User: This nanobody covers a mostly helical surface, where glutamates border isoleucines, on a STAS-like domain-containing protein from Weissella.

Target: MKEQVIKLFEILGKEKGLDQHDGEIIHEIIATNIKNQTKSIVDFSGLSVIPSFFINHAIGQLYSEYSSNTLNDYVSFDVDTLTPTQIKQIKIAMSIARTQLSSEELDADER

Starting nanobody: EVQLVESGGGVVQPGGSLRLSCVASRITVSDYVMAWYRQTPGNQRDWLATISTRGKLYYADSVKGRFTVSRDNAKNTVYLQMNSLRPEDTALYYCRDLNPNYWGQGTLVTVSS

The predicted pose of the binder on its target:
């Protein structure tokens, strides 16, 4: 399986002040990698602030397009580039994204 | 192997314009997220602009309104139109395929009076 390290600081050129468009760029890269059967390994080195809305737009929104099994296979985080607090914050954000999509799927009219 | 070849760099006076080209081989540029970066000696490469697979455009604040990224699928080419050039725009300019992270060799732009 091909792998690509997604170095957020190298791609975005920012250590802080990440916005929604920054998240959308990272989302586009990861989504294109999934289509090409390439694993994305997200590297947070060089970032001082990682807002939850950035994580939601970059990664959380992938749950609207892909199953949890697919995302587990194709997306991982380099935890060595994160503080323990950041790891907890990201895990909470990803858990909320999965739960919200599962709730919406269960409430959807099945035909 | 994917290859990206930049061209169109040169020497231009402040206020001038240049159009850079990035010709790709072995990929179709509309299937990948493509970007432009620049680098001055001793510094990391700075992101300038991105064009998504669907044609959505993103710009760094430092170049917004002066630079335009586009592509021509018939020529398999990505462009960077640079207007109102300033001496601080002097750099080596790179095209990049963000999937899986291929770079060109760069084209030099010099803005001097």
């Amino acid at each position: 399986m091909k792998e690509q390290v997604i170095k957020l600081f190298e791609i975005l050129g920012k250590e802080k002040g990440l916005d929604q468009h920054d998240g959308e760029i990272i989302h586009e890269i990861i989504a294109t990698n999934i289509k090409n059967q390439t694993k994305s390994i997200v590297d947070f080195s060089g970032l001082s602030v990682i807002p939850s809305f950035f994580i939601n737009h970059a990664i959380g929104q992938l749950y609207s397009e892909y199953s949890s099994n697919t995302l587990n296979d194709y997306v991982s985080f380099d935890v060595d580039t994160l503080t323990p607090t950041q790891i907890k914050q990201i895990k909470i954000a990803m858990s909320i994204a999965r739960t919200q999509l599962s709730s919406e799927e269960l409430d959807a009219d099945e035909r | 192997e994917v290859q990206l070849v930049e061209s169109g760099g040169g020497v231009v006076q402040p206020g001038g314009s240049l159009r850079l080209s990035c010709v790709a081989s072995r990929i179709t540029v509309s299937d990948y997220v493509m970007a432009w970066y620049r680098q001055t000696p001793g510094n990391q490469r700075d992101w300038l602009a991105t064009i998504s697979t669907r044609g959505k455009l993103y710009y760094a604040d430092s170049v917004k309104g002066r630079f335009t990224v586009s592509r021509d699928n018939a020529k398999n080419t990505v462009y960077l139109q640079m207007n109102s050039l300033r001496p601080e725009d002097t750099a080596l300019y790179y095209c990049r395929d963000l999937n899986p992270n291929y770079w060109g060799q760069g084209t030099l732009v010099t803005v001097s009076s």

What holds them together?

Expert: The binder's Val33, Tyr37, Trp47, Tyr58, Leu98 and Asn99 cover a patch formed by target Ile11, Ile25 and Ile29. Its Arg54, Lys56 and Arg96 form salt bridges with target Glu28, Glu24 and Glu10, respectively. All structures and outcomes here are computed, with nothing measured in a lab.

User: Is Arg54His/Tyr58Gly in the binder harmful or helpful?

Expert: Very harmful, by prediction, so the start remains the current lead. In CDR2, Arg54 pairs with target Glu28, while Tyr58 lies against target His21, Glu24 and Ile25 and hydrogen-bonds to Glu24. The variant cannot be placed reliably. Losing the aromatic ring is a plausible cause, though the mutations are not separated.

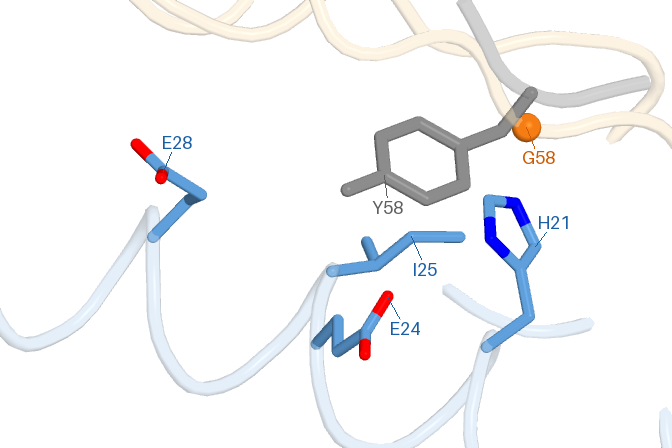
Tyr58Gly, with the old side chain in gray, the new residue in orange, and target His21, Glu24, Ile25 and Glu28 in blue. These views use one predicted model apiece and draw its polar contacts as dashes; only those that persist from model to model count as bonds in the text.

User: For Thr53Ala/Arg54Ser, which way does binding move?

Expert: Upward: predicted binding improves, and this becomes the current lead. Position 53 in CDR2 only grazes the target either way. Ser54 gives up the salt bridge to target Glu28, and binder Lys56 switches to that glutamate from Glu24. This may compensate, but it does not clearly explain a gain.

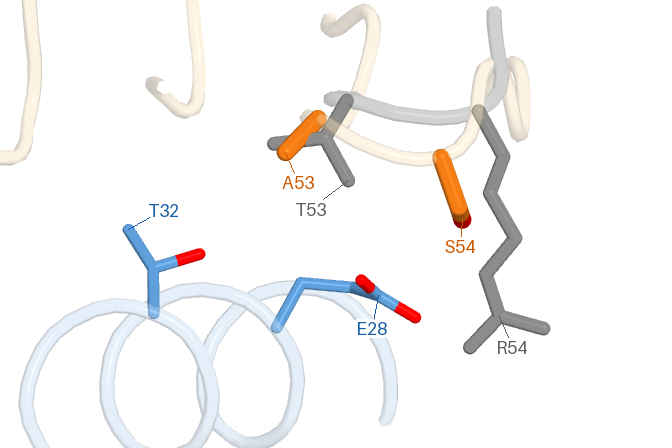
Thr53Ala/Arg54Ser beside target Glu28 and Thr32.

User: Does Ser52Thr/Asn99Val bind more strongly than the current lead?

Expert: No, predicted binding weakens sharply. Ser52 rests on target Glu28, while Asn99 in CDR3 touches target Thr32 and hydrogen-bonds to Asn33 and the Ile29 backbone. No dependable pose emerges, perhaps because valine's side chain cannot make those bonds.

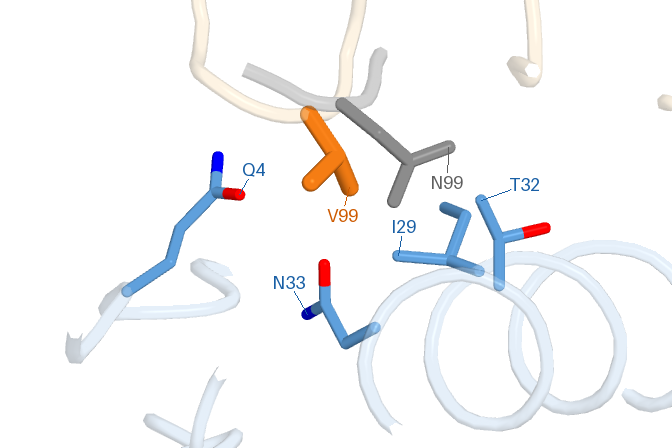
Asn99Val beside target Gln4, Ile29, Thr32 and Asn33.

User: Is the interaction likely to be reinforced by Leu98Tyr/Asn101Gly?

Expert: No, it is predicted to be badly undermined. Tyr98 keeps leucine's backbone hydrogen bond to target Gln4 and its contacts with Ile11 and Ile29, and binder position 101 stays marginal. However, Asn99 loses its hold on the target's Ile29 backbone and Thr32. The larger ring or the flexible glycine may shift CDR3.

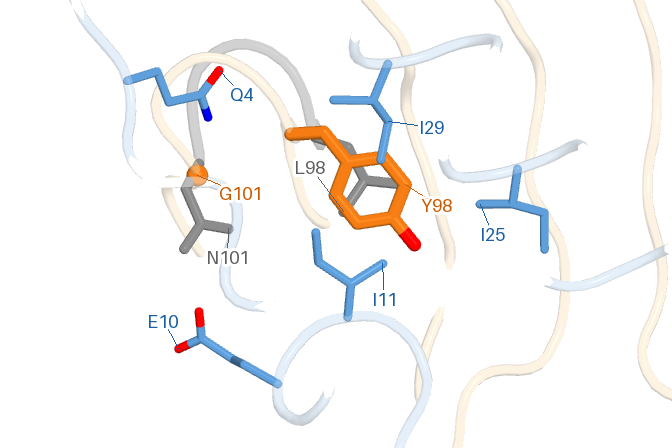
Leu98Tyr/Asn101Gly beside target Gln4, Glu10, Ile11 and Ile29.

User: Does Arg96Tyr/Leu98Ser hurt or help?

Expert: It is predicted to hurt greatly. CDR3 gives up both the charge that pairs with target Glu10 and the leucine covering target Ile11 and Ile29. Either loss could explain why no convincing complex emerges.

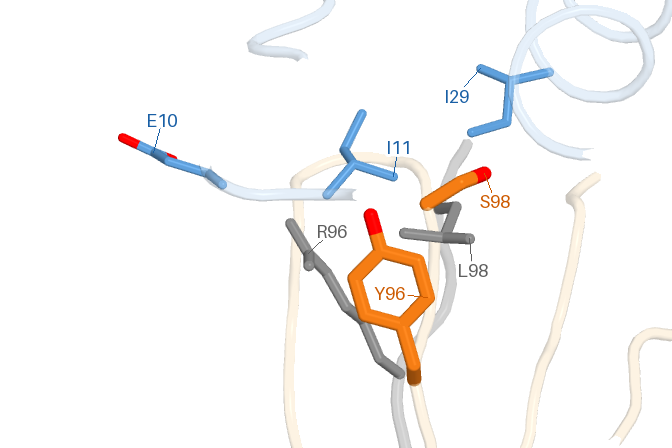
Arg96Tyr/Leu98Ser beside target Glu10, Ile11 and Ile29.

User: In which direction does Val33Lys/Ser52Tyr take binding?

Expert: Steeply downward, in the prediction. Val33 in CDR1 sits against target Glu28 and Ile29, and Ser52 also meets Glu28. The variant's placement is uncertain, but these small residues may occupy spaces too tight for lysine or tyrosine.

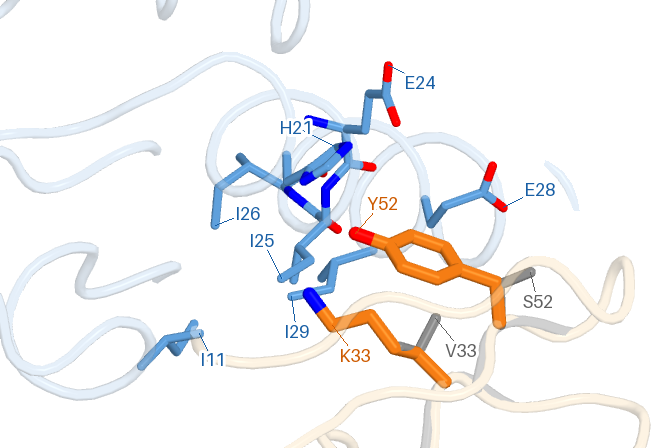
Val33Lys/Ser52Tyr laid onto the earlier pose, near target Glu24, Ile25, Glu28 and Ile29.

User: Does Tyr32Arg/Tyr58Arg bring stronger binding?

Expert: No, modelled binding is far weaker. Tyr32 in CDR1 only skims target Thr32 and Asn36, whereas Tyr58 lies along target His21, Glu24 and Ile25, making its loss the likelier cause. Despite the acidic surface, the variant with added arginines finds no reliable pose.

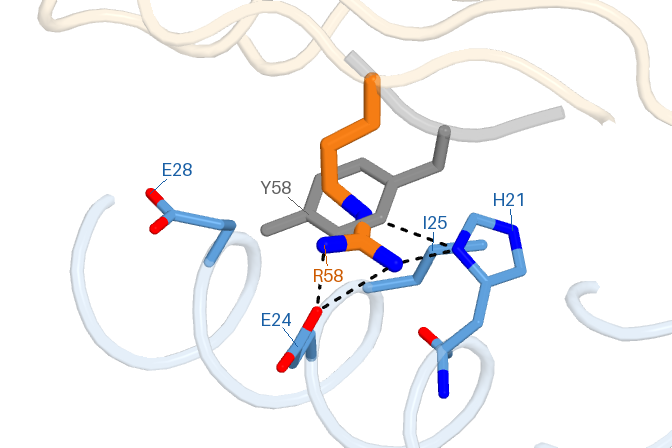
Tyr58Arg beside target His21, Glu24, Ile25 and Glu28.

User: Is Leu98Val/Asn99Gly likely to reinforce the interaction?

Expert: No, it is expected to undermine it severely. There is no trustworthy pose to inspect. Valine may fall short of target Ile11 and Ile29, which leucine reaches, and glycine lacks the amide that bonds to target Asn33 and the Ile29 backbone.

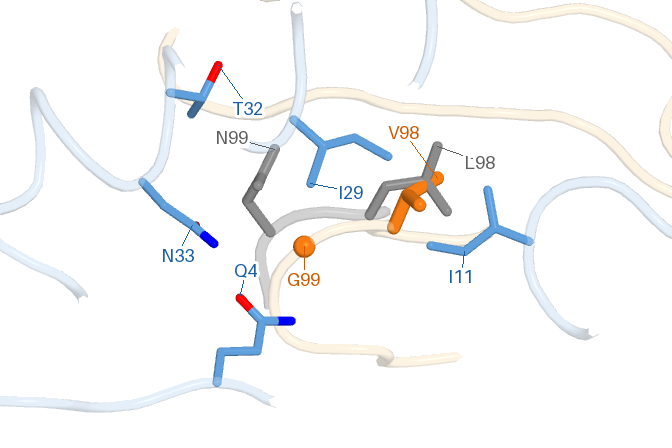
Leu98Val/Asn99Gly beside target Ile11, Ile29, Thr32 and Asn33.

User: Is Asp31Ser/Tyr58Leu harmful or helpful?

Expert: Strongly harmful, as computed. Position 31 in CDR1 stays at the fringe, while Leu58 keeps contact with target Glu24 but loses His21 and Ile25. In CDR3, Arg96 trades its salt bridge for a bond to the target's Glu10 backbone, and Leu98 and Asn99 lose their bonds to target Gln4 and Ile29. Hydrophobicity alone seems insufficient at 58.

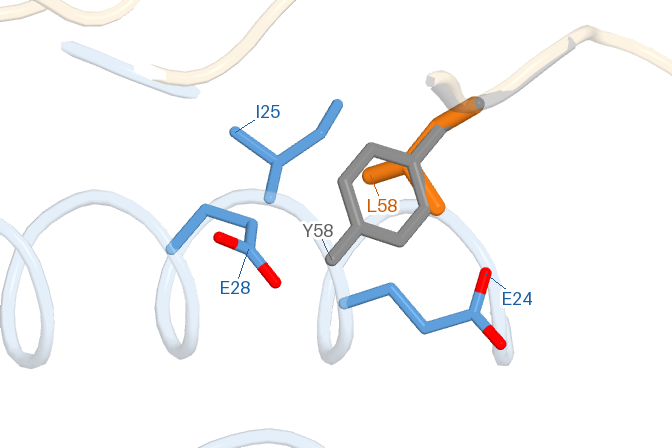
Tyr58Leu near target Glu24, Ile25 and Glu28, with the old binder laid onto the new pose.

User: Which way does binding go with Val33Leu/Arg96Trp?

Expert: Downward: predicted binding deteriorates greatly. Tryptophan cannot replace arginine's salt bridge to target Glu10, and leucine may crowd target Glu28 and Ile29 where valine fits. The variant has no settled pose to confirm either explanation.

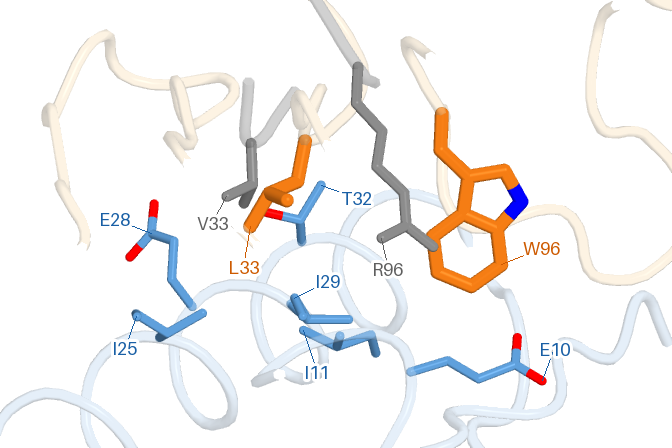
Val33Leu/Arg96Trp beside target Glu10, Ile11, Glu28 and Ile29.

User: Does Ser54Arg/Asn101Asp give stronger binding than the current lead?

Expert: Yes, stronger binding is predicted, and both mutations carry forward. Where serine hardly reaches target Glu28, Arg54 forms salt bridges with Glu28 and Glu65. Binder Lys56 releases Glu28, and framework Gln44 meets target Phe9. Asp101 sits near the like-charged target Glu10, which looks unfavorable, so arginine may supply the gain, though this round does not isolate it.

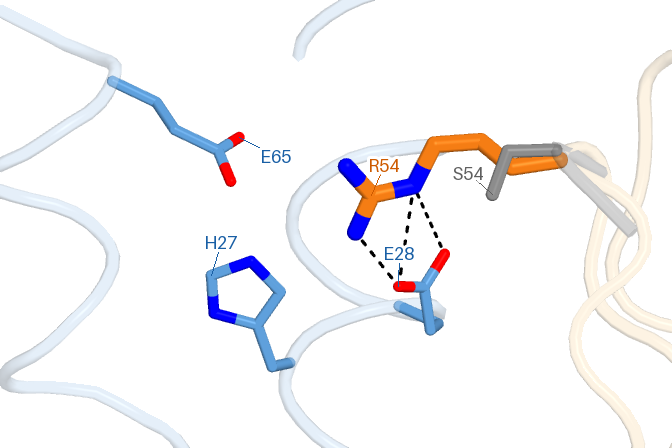
Ser54Arg beside target His27, Glu28 and Glu65.

User: Would Tyr58Arg/Asn99Arg reinforce the interaction?

Expert: No, the prediction is much poorer. The tyrosine covering target His21, Glu24 and Ile25 goes, as does the asparagine bonded to target Ile29 and Asn33. Long, charged arginines probably reproduce neither fit, and no clear binding mode appears.

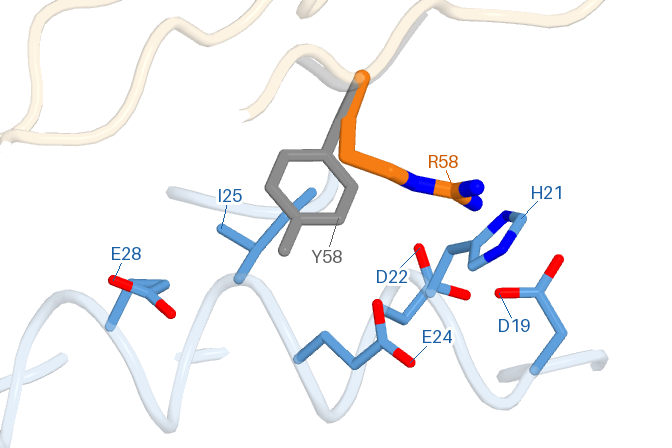
Tyr58Arg laid onto the earlier pose, near target His21, Glu24, Ile25 and Glu28.

User: Does Ala53Thr/Arg54Lys help or harm?

Expert: It does substantial harm to predicted binding. Thr53, like alanine, only brushes the target. Lys54 keeps the positive charge but makes no lasting contact, so its bridges to target Glu28 and Glu65 vanish. Binder Lys56 pairs with target Glu24 again, apparently without making up the difference.

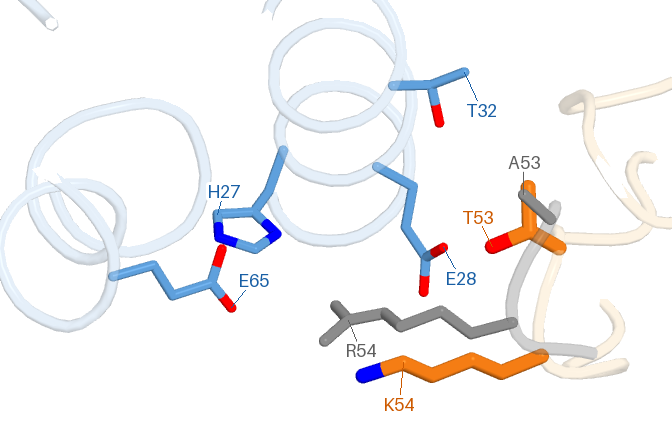
Ala53Thr/Arg54Lys beside target His27, Glu28, Thr32 and Glu65.

User: What is the direction of change for Arg54Gln/Tyr58Ile?

Expert: Far downward, as modelled. Gln54 loses arginine's salt bridges and merely grazes target Lys35, while Ile58 touches only target Glu24. CDR3 also loses its salt bridge to target Glu10 and its bond to the Ile29 backbone, and Asn99 replaces Leu98 in bonding to target Gln4. The resemblance to the Tyr58Leu round suggests that the ring helps seat the whole binder.

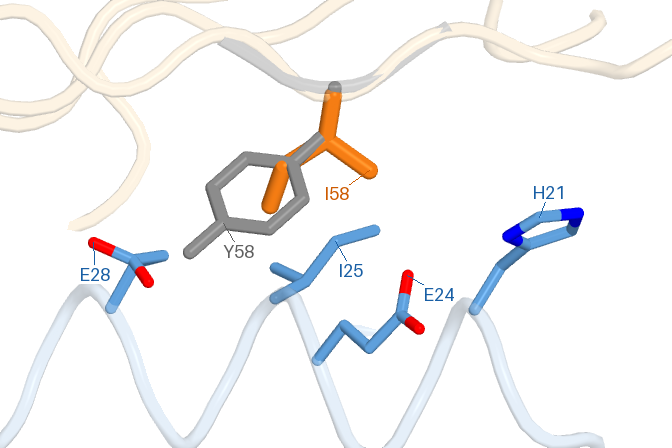
Tyr58Ile near target His21, Glu24 and Ile25, with the old binder laid onto the new pose.

User: Does Tyr58Glu/Arg96Ile strengthen binding?

Expert: No, computed binding falls heavily. Glutamate would replace the ring with a negative charge near target Glu24, and isoleucine cannot pair with target Glu10. Both could contribute to the lack of a credible pose.

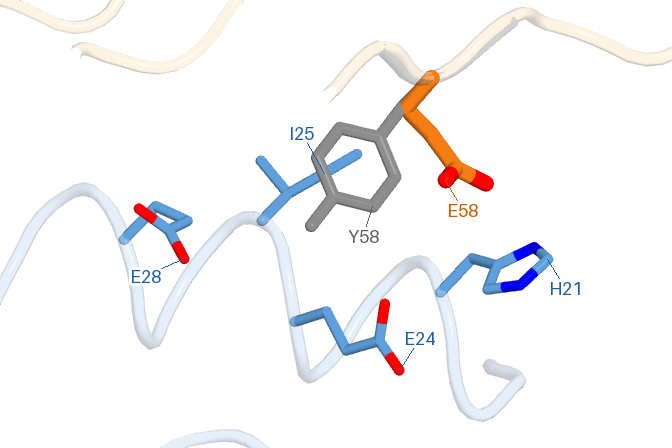
Tyr58Glu laid onto the earlier pose, near target His21, Glu24, Ile25 and Glu28.

User: Is the interaction likely to be reinforced by Arg54His/Pro100Gln?

Expert: Yes, it is predicted to be reinforced, and this becomes the current lead. His54 replaces arginine's salt bridges with a hydrogen bond to target Glu28. Position 100 goes from skimming target Gln4 to skimming Lys2, while binder Asn99 gains a backbone hydrogen bond to Gln4. Removing proline may let CDR3 adjust, although either mutation could be responsible. Histidine's acceptance here points toward Tyr58Gly as the first round's problem.

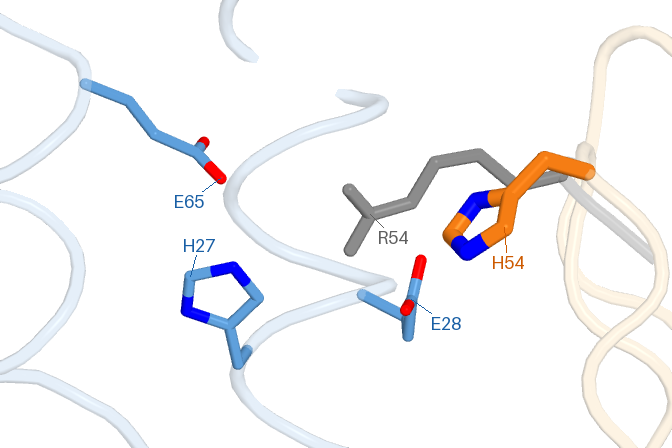
Arg54His beside target His27, Glu28 and Glu65.

User: Is Asp31Glu/Asn99Ser harmful or helpful?

Expert: Very harmful, the prediction indicates. Glu31, like aspartate, scarcely meets target Thr32 and Asn36. Ser99 keeps the backbone bond to target Gln4 but loses asparagine's contacts with Ile29, Thr32 and Asn33, suggesting that serine is too short.

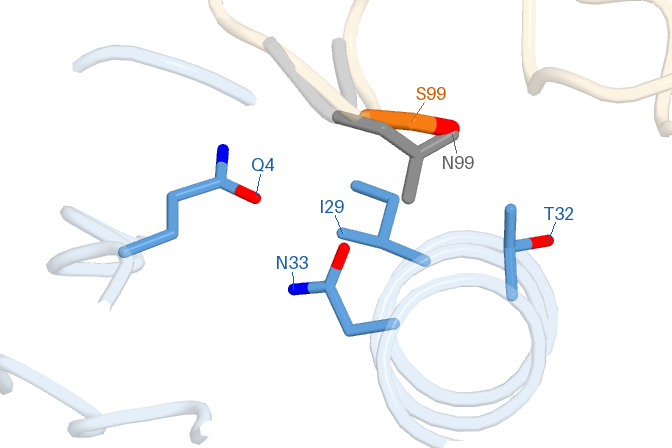
Asn99Ser beside target Gln4, Ile29, Thr32 and Asn33.

User: Which design comes out best?

Expert: The one carrying Thr53Ala/Arg54His/Pro100Gln/Asn101Asp, which has a confidently modelled interface and is predicted to bind far better than the start.

Final nanobody: EVQLVESGGGVVQPGGSLRLSCVASRITVSDYVMAWYRQTPGNQRDWLATISAHGKLYYADSVKGRFTVSRDNAKNTVYLQMNSLRPEDTALYYCRDLNQDYWGQGTLVTVSS

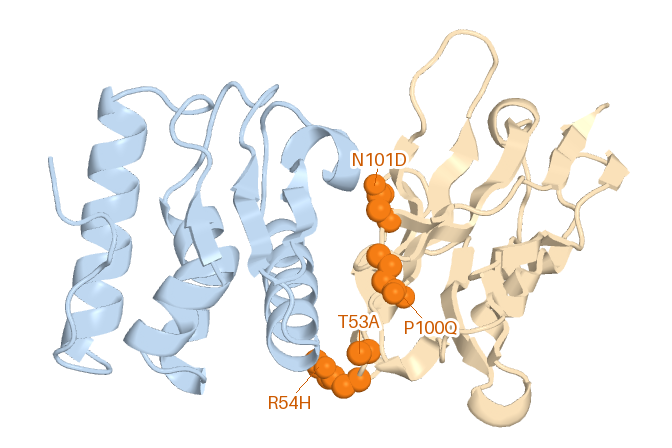
The final complex, with the target in pale blue, the binder in pale orange, and the side chains of Thr53Ala/Arg54His/Pro100Gln/Asn101Asp as orange spheres.

User: What does this target want from a binder?

Expert: The predictions favor tyrosine at 58 against target His21, Glu24 and Ile25, arginine at 96 for target Glu10, leucine at 98 over target Ile11 and Ile29, and asparagine at 99 for target Asn33 and the Ile29 backbone. They also favor keeping Val33 and Ser52 small. Framework Tyr37 and Trp47 cover target Ile11 and Ile25, but are never varied.

Gains come at the rim, among binder positions 53, 54, 100 and 101. Serine, arginine and histidine at 54 each appear in an improved design, while lysine and glutamine appear only in poorer ones, so charge alone does not seem decisive. Because the mutations come in pairs, each preference is an inference. Overall, the predictions argue against replacing the Tyr58 ring, removing the Arg96 charge, resizing Leu98 or Asn99, or adding bulk at 33 and 52.